Designing a minibinder against a Lachnospiraceae phosphoesterase

The target is a phosphoesterase from Lachnospiraceae, possibly just one domain of it: MLIGILSDTHGLLRQEVIDAFKGVDLIIHAGDIDNKAVIDRLEEIAPVTVVRGNADKEWAENLPETAIEEFLGNKIYVIHNKGKIHDDLTGISIIIYGHSHKYSLVEKDGQVWFNPGCCGKRKPEQEVSFALLEISGSGQFEFRKRVIDNSGQDSRLPKDIDRIISKAMDMTDKGKTHKEIAKKLKISEELAESICRMYLTHPGVDVAGILQRIS

The starting binder has 72 residues: MSRRRRRRFERLLERAQELFQEASRELIERGLPFEYVAKRTPEGSFEVRLEIFSERGRFILEVSPDDLEDFQ

Predicted complex (target, then binder):
Amino acid sequence: MLIGILSDTHGLLRQEVIDAFKGVDLIIHAGDIDNKAVIDRLEEIAPVTVVRGNADKEWAENLPETAIEEFLGNKIYVIHNKGKIHDDLTGISIIIYGHSHKYSLVEKDGQVWFNPGCCGKRKPEQEVSFALLEISGSGQFEFRKRVIDNSGQDSRLPKDIDRIISKAMDMTDKGKTHKEIAKKLKISEELAESICRMYLTHPGVDVAGILQRIS
Amino acid sequence: MSRRRRRRFERLLERAQELFQEASRELIERGLPFEYVAKRTPEGSFEVRLEIFSERGRFILEVSPDDLEDFQ
Repeated sequence: MLIGILSDTHGLLRQEVIDAFKGVDLIIHAGDIDNKAVIDRLEEIAPVTVVRGNADKEWAENLPETAIEEFLGNKIYVIHNKGKIHDDLTGISIIIYGHSHKYSLVEKDGQVWFNPGCCGKRKPEQEVSFALLEISGSGQFEFRKRVIDNSGQDSRLPKDIDRIISKAMDMTDKGKTHKEIAKKLKISEELAESICRMYLTHPGVDVAGILQRIS
Repeated sequence: MSRRRRRRFERLLERAQELFQEASRELIERGLPFEYVAKRTPEGSFEVRLEIFSERGRFILEVSPDDLEDFQ
């Protein structure tokens, strides 16, 4: 049994999560989703168990505050803010929560308290994380922490990539070659060629559309 | 466990955590995927390891509190 666990996406679903959750049996989202599209995209990978977080507005009025899952003799209780637990946790093996944006794994009186951390927008110096939970039997499980590089841009993409794409589209309309564009914009010929190709082969594409295709 | 022995052990655990954090930053900079793995023990605790994935295979670094005590 393989479970993808994330929380506090705040409207951002990162490609690293999508790639890592390929082939999981279930996804648990511990709340503060901010955007239904995040859940819809995760549902394309696997069934999603989701709870409502404090930041989830009227779009989420039908999301539960808590959820319970059970696999191989392990009961899993899911809530966004552990400070709001009113249920009897007798017989619960694992409590999954969010809210604090801090990755945490603590054993207390035979129960495991787990926060996957924040998987959404954060300052460059702040950790972005999510997890996989593998269950092999009663009391037999492991958590696999994944950390996403949030220190800045992809090493292959400049910080001002949006401006670069916009200018490259304009220069392409004016008949400039990708070599001329690379020289003018001080980017690799490979990057300039990729932008030009995406622009020319996708009529009506915008800057965001090109960025997604070259990422 | 004496007060001095406990403080030395806690300092060694702190150093191990710092090394894991430094390794994580280096692995990110090198573009090497990794996982920090916590496996439930029969005693109700966790065993931890760092798994690093490369083109040449998977590398595993296990650290336990007992191993850290040997760094006195």

All structures and binding outcomes here are computed predictions, with no experiments behind them.

1. The first variant puts serine in place of Lys39, which sits on the binder's first strand and rests against the target's Glu142. The serine form is predicted to grip just about as tightly, so the starting design remains the current lead. Ser39 hydrogen-bonds to the same glutamate, which may make up for the lost packing.

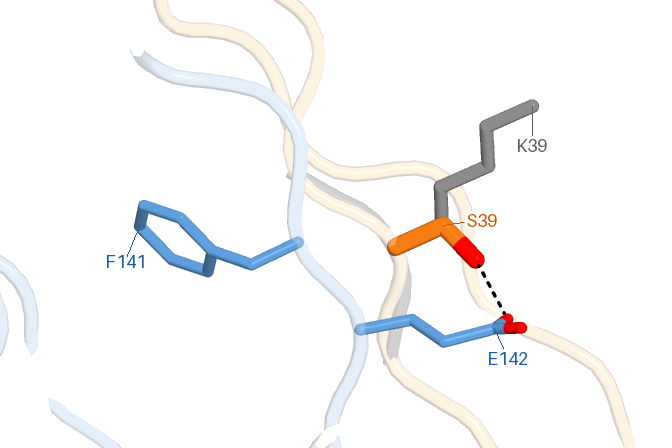
Serine in place of Lys39 near the target's Phe141 and Glu142, with the old side chain gray, the new one orange and target residues blue. Throughout, dashed lines are the polar contacts of just the one model drawn; the text goes by what most predictions agree on, which may be fewer bonds.

2. Next comes aspartate in place of Arg49, a second-strand residue that forms a salt bridge with the target's Glu142 and lies near its Arg144. The change badly hurts predicted binding, and no reliable bound arrangement emerges. Reversing the charge probably turns attraction to Glu142 into repulsion.

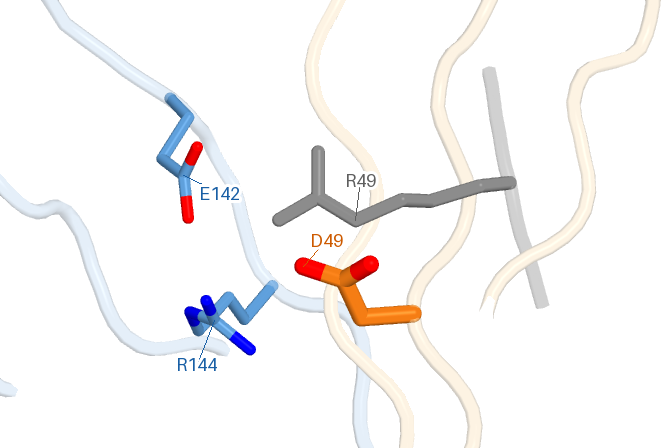
Aspartate in place of Arg49, overlaid on the earlier pose, with the target's Glu142 and Arg144.

3. On the first strand, Glu35 lies against the target's Arg144 and Arg146 and makes salt bridges with both. Swap in glutamine and the binder ends up weaker in the prediction, with its placement uncertain. Glutamine has nearly the same shape but is neutral, which points to the negative charge as the useful feature.

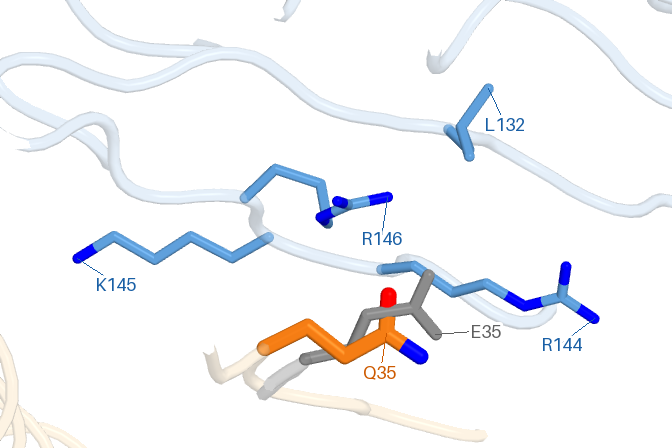
Glutamine in place of Glu35, with the target's Leu132, Arg144, Lys145 and Arg146.

4. This variant carries tyrosine in place of that same arginine-bridging Glu35. It falls far short of the current lead in predicted binding, again without a trustworthy pose. Tyrosine also removes the charge, and its bulky ring may be an additional problem beside the two arginines.

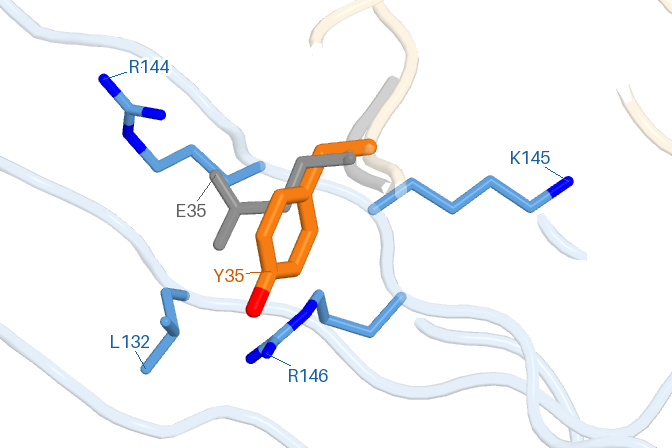
Tyrosine in place of Glu35, overlaid on the earlier pose, with the target's Leu132, Arg144, Lys145 and Arg146.

5. Tyrosine now goes in place of Glu51, which forms another salt bridge to the target's Arg144 from the second strand. This form is expected to grip less tightly, and its position on the target is unresolved. Arg144 apparently benefits from having both acidic partners.

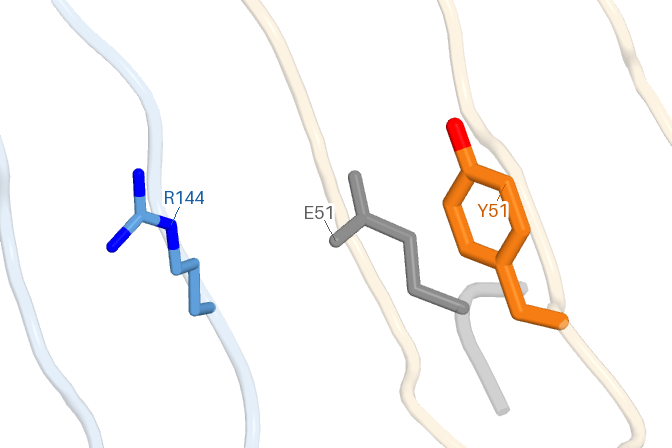
Tyrosine in place of Glu51, with the target's Arg144.

6. Histidine goes in place of Phe34, a first-strand residue leaning on the target's Val147. The change helps predicted binding, and this variant becomes the current lead. His34 only grazes the target's Lys145, Arg146 and Val147, while the binder's Arg58 is no longer close to the like-charged target Arg144. Less repulsion could contribute, but the contacts offer no clear explanation.

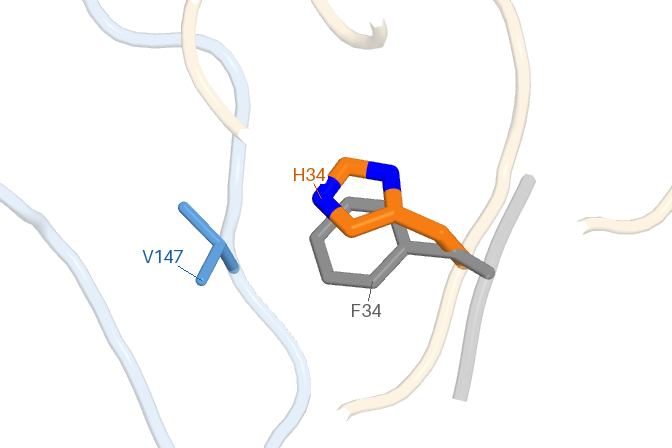
Histidine in place of Phe34 near the target's Val147, with the old binder overlaid on the new pose.

7. The binder's Tyr36 packs against the target's Lys145 and shares a backbone hydrogen bond with it. Swap in leucine and the binder ends up stronger by prediction, so the current lead now carries both His34 and Leu36. Leucine keeps both interactions, and the binder's first helix gains contacts: Arg6 with the target's Asp109, and Glu10 with its Glu107 and Lys108. The smaller side chain may let that helix settle against the target.

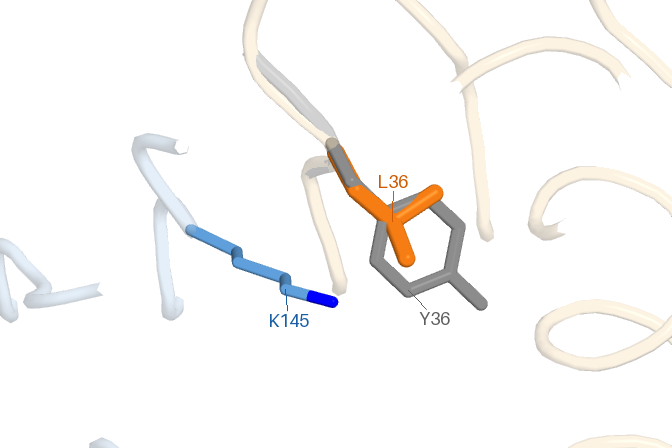
Leucine in place of Tyr36, with the target's Lys145.

8. Here we have aspartate in place of Gln17, which reaches from the first helix to hydrogen-bond with the backbone of the target's Leu105. The variant underperforms the current lead in modelled binding. Asp17 forms a salt bridge with the target's Lys145 but also sits near its negatively charged Glu127. The helix contacts gained with Leu36 disappear, while the binder's Glu10 meets the target's Val106 and its Phe20 meets Lys145 and Val147. The new salt bridge seemingly cannot pay for the lost hydrogen bond and rearranged helix.

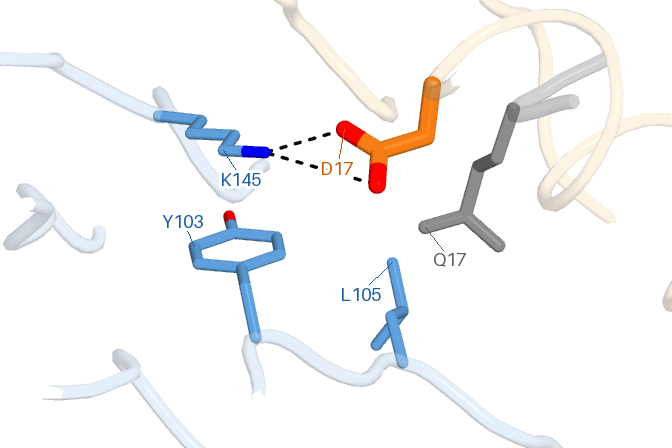
Aspartate in place of Gln17, with the target's Tyr103, Leu105 and Lys145.

9. Histidine goes in place of Ala38, whose backbone pairs the first strand with the target's Phe143. The histidine form is predicted to grip far less tightly. The backbone bond survives and the ring reaches the target's Leu105, but the binder's Arg6 and Glu10 lose their packing against target residues 107 to 109. There is probably too little room here for a ring unless the binder shifts.

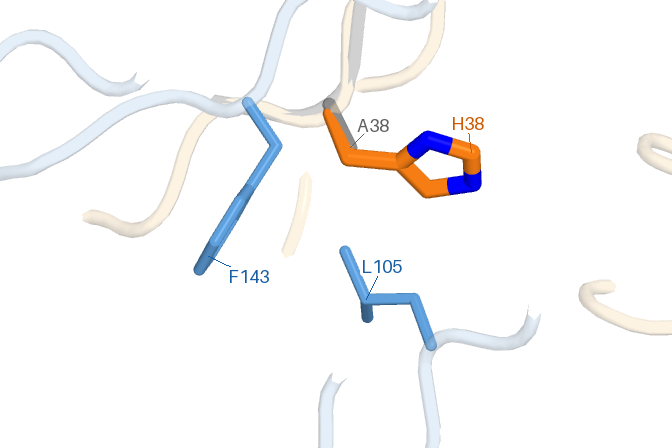
Histidine in place of Ala38, with the target's Leu105 and Phe143.

10. The next swap is leucine in place of Ile28, on the first helix, where the current lead touches the target's Val147 and Asp149. The change hurts computed binding. Leu28 keeps Asp149 but trades Val147 for Ile148, and farther back along the helix, Arg6 and Glu10 again lose their packing. The two side chains are the same size, so the position of the branch likely matters.

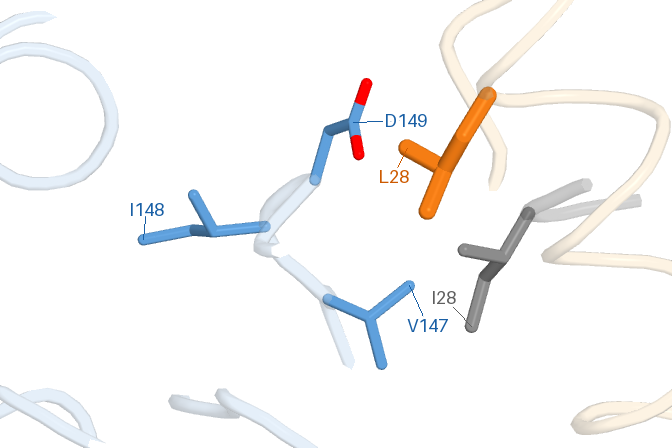
Leucine in place of Ile28, with the target's Val147, Ile148 and Asp149.

11. Phe46, on the binder's second strand, sits against the target's hydrophobic Val112 and Phe141. Swap in tryptophan and the expected result is a weaker binder. Trp46 keeps those partners, adds the target's Leu105 and Phe143, and hydrogen-bonds to its Glu107. However, the binder's Arg6 and Glu10 lose their contacts with the target's Lys108 and Asp109. The larger ring may be gaining its local contacts at the helix's expense.

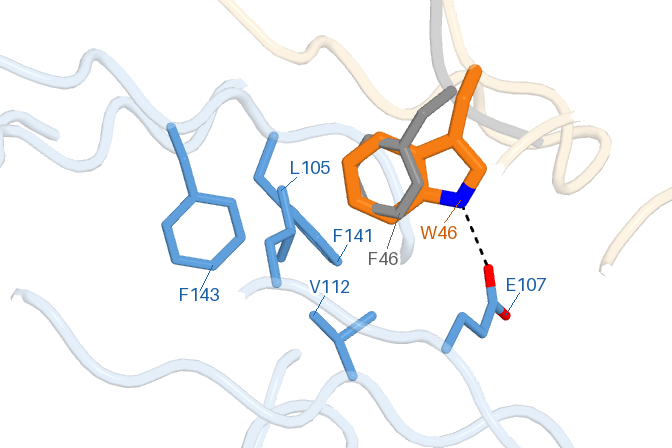
Tryptophan in place of Phe46, with the target's Leu105, Glu107, Val112, Phe141 and Phe143.

12. This variant has serine in place of Glu55, a loop residue with no lasting contact with the target. It roughly matches the current lead in predicted binding and is not kept. Ser55 makes no steady contact either, which fits a position outside the interface. The binder's Glu10 stops touching the target's Lys108, so that contact alone appears dispensable.

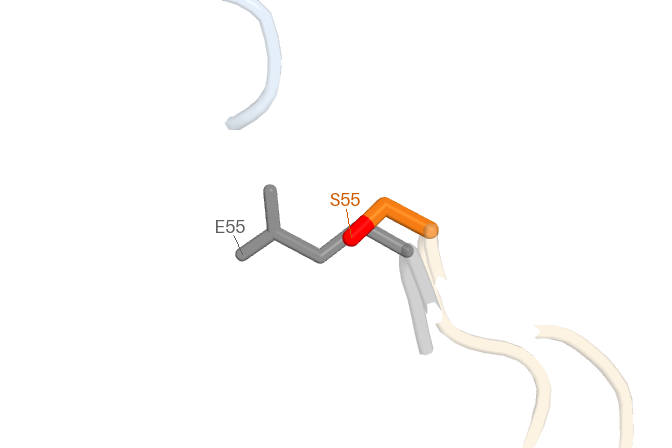
Serine in place of Glu55, with no target residue close enough to draw.

13. Back on the first helix, valine goes in place of Ile28, the neighbor of the target's Val147 and Asp149. The valine form is modelled as gripping about as tightly, and the current lead stands. Val28 keeps both contacts, and its backbone adds a hydrogen bond to the target's Arg156. Valine, like isoleucine and unlike leucine, branches at the beta carbon, which may be the shape this spot prefers.

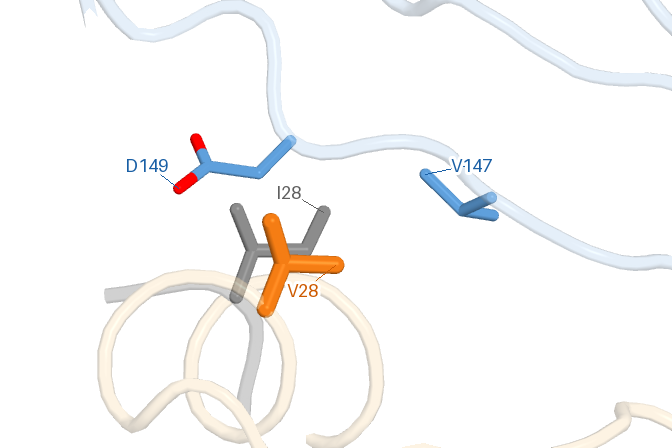
Valine in place of Ile28, with the target's Val147 and Asp149.

14. Now arginine goes in place of Lys39, which still rests on the target's Glu142. The change hurts predicted binding. Arg39 packs on the same glutamate, but the helix contacts rearrange: the binder's Gln17 and Phe20 engage the target's Lys145, while Arg6 and Glu10 lose their packing. Since serine was tolerated in the starting design, bulk seems a likelier issue than charge, though the link to the helix is unclear.

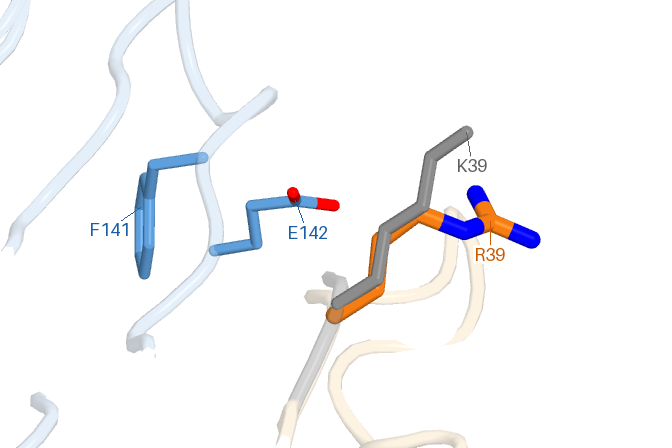
Arginine in place of Lys39, with the target's Phe141 and Glu142.

15. Phe9 lies in the binder's first helix and has no consistent contact with the target. Swap in valine and the binder ends up weaker in the model. Val9 just brushes the target's Glu107, and the binder's Phe46 loses touch with the target's Phe141. Phe9 may support the binder's own fold, and valine is both smaller and less comfortable in a helix.

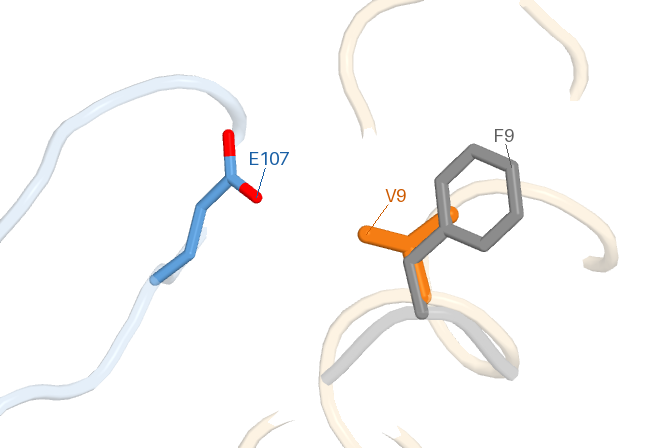
Valine in place of Phe9, with the target's Glu107.

16. This variant carries isoleucine in place of Leu68, in the second helix and without any steady target partner. It trails the current lead in computed binding. Ile68 has no such partner either, and the only contact lost is between the binder's Glu10 and the target's Lys108. Other variants lose that without penalty, so the contacts don't explain this result.

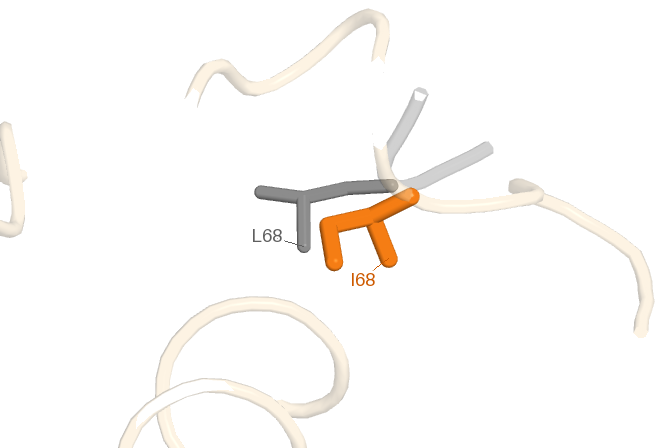
Isoleucine in place of Leu68, with no target residue close enough to draw.

17. Valine goes in place of Ala38, the backbone partner of the target's Phe143. The valine form is predicted to grip less tightly. Val38 keeps the backbone bond and touches the target's Leu105, but the binder's Leu13 loses contact with that residue and its Phe46 loses the target's Phe141. New contacts with the target's Tyr103 and Val106 apparently don't compensate. As with histidine, crowding is the likely cause, with a smaller penalty for the smaller side chain.

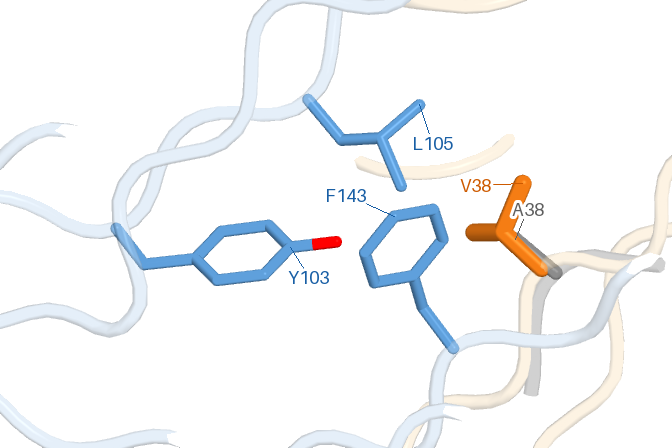
Valine in place of Ala38, with the target's Tyr103, Leu105 and Phe143.

18. Proline goes in place of Leu36, which packs on the target's Lys145 and hydrogen-bonds to its backbone. The change severely hurts predicted binding and leaves no dependable pose. Proline has no backbone NH to donate and fits poorly in a strand, so it probably disrupts the pairing with the target.

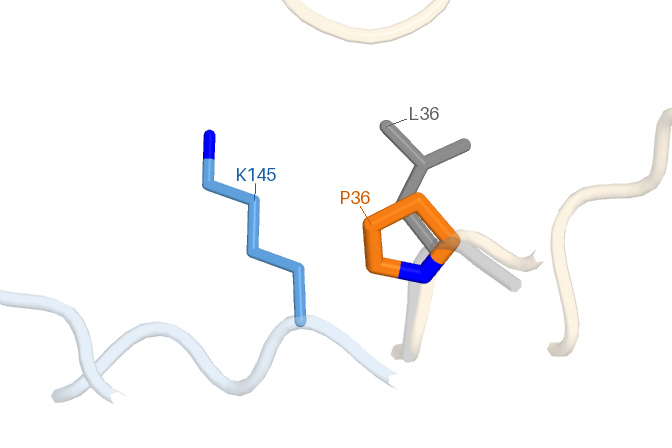
Proline in place of Leu36, overlaid on the earlier pose, with the target's Lys145.

The best design overall is variant 7, with histidine in place of Phe34 and leucine in place of Tyr36. It is predicted to bind far better than the start, with a confidently modelled interface.

Its sequence is: MSRRRRRRFERLLERAQELFQEASRELIERGLPHELVAKRTPEGSFEVRLEIFSERGRFILEVSPDDLEDFQ

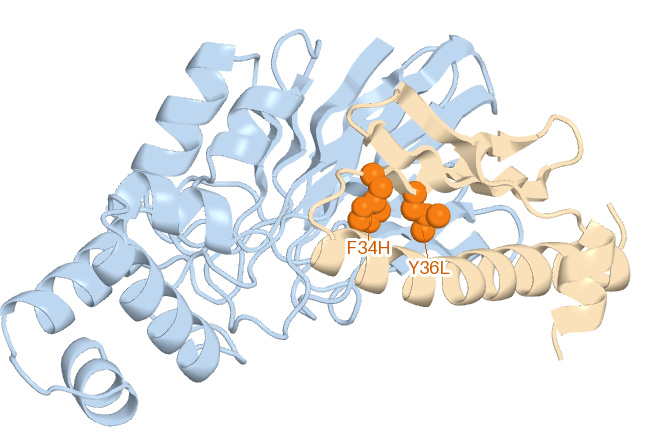
The final complex, with the target pale blue, the binder pale orange, and the changed side chains His34 and Leu36 as orange spheres.

For this target, the predictions favor a binder that pairs strand to strand, with backbone bonds from Leu36, Ala38 and Arg40 to the target's Lys145, Phe143 and Phe141. Along that strand they prefer histidine to phenylalanine at 34, leucine to tyrosine at 36, and a small alanine at 38. Binder position 39 accepts lysine or, at least in the starting design, serine. They also favor complementary charges: Glu35 facing the target's Arg144 and Arg146, Glu51 facing Arg144, and Arg49 facing Glu142.

The favored binder also rests Phe46 on the target's Val112 and Phe141, and lays its first helix along target residues 105 to 109 using Arg6, Glu10, Leu13 and Gln17. Isoleucine or valine at binder position 28 suits the target's Val147 and Asp149. Phe9 and Leu68 look worth keeping despite making no steady contact.

The predictions argue against removing or reversing those paired charges, proline at 36, aspartate at 17, leucine at 28, and extra bulk at 38, 39 or 46. Added local contacts repeatedly fail to help when the first helix loses its own.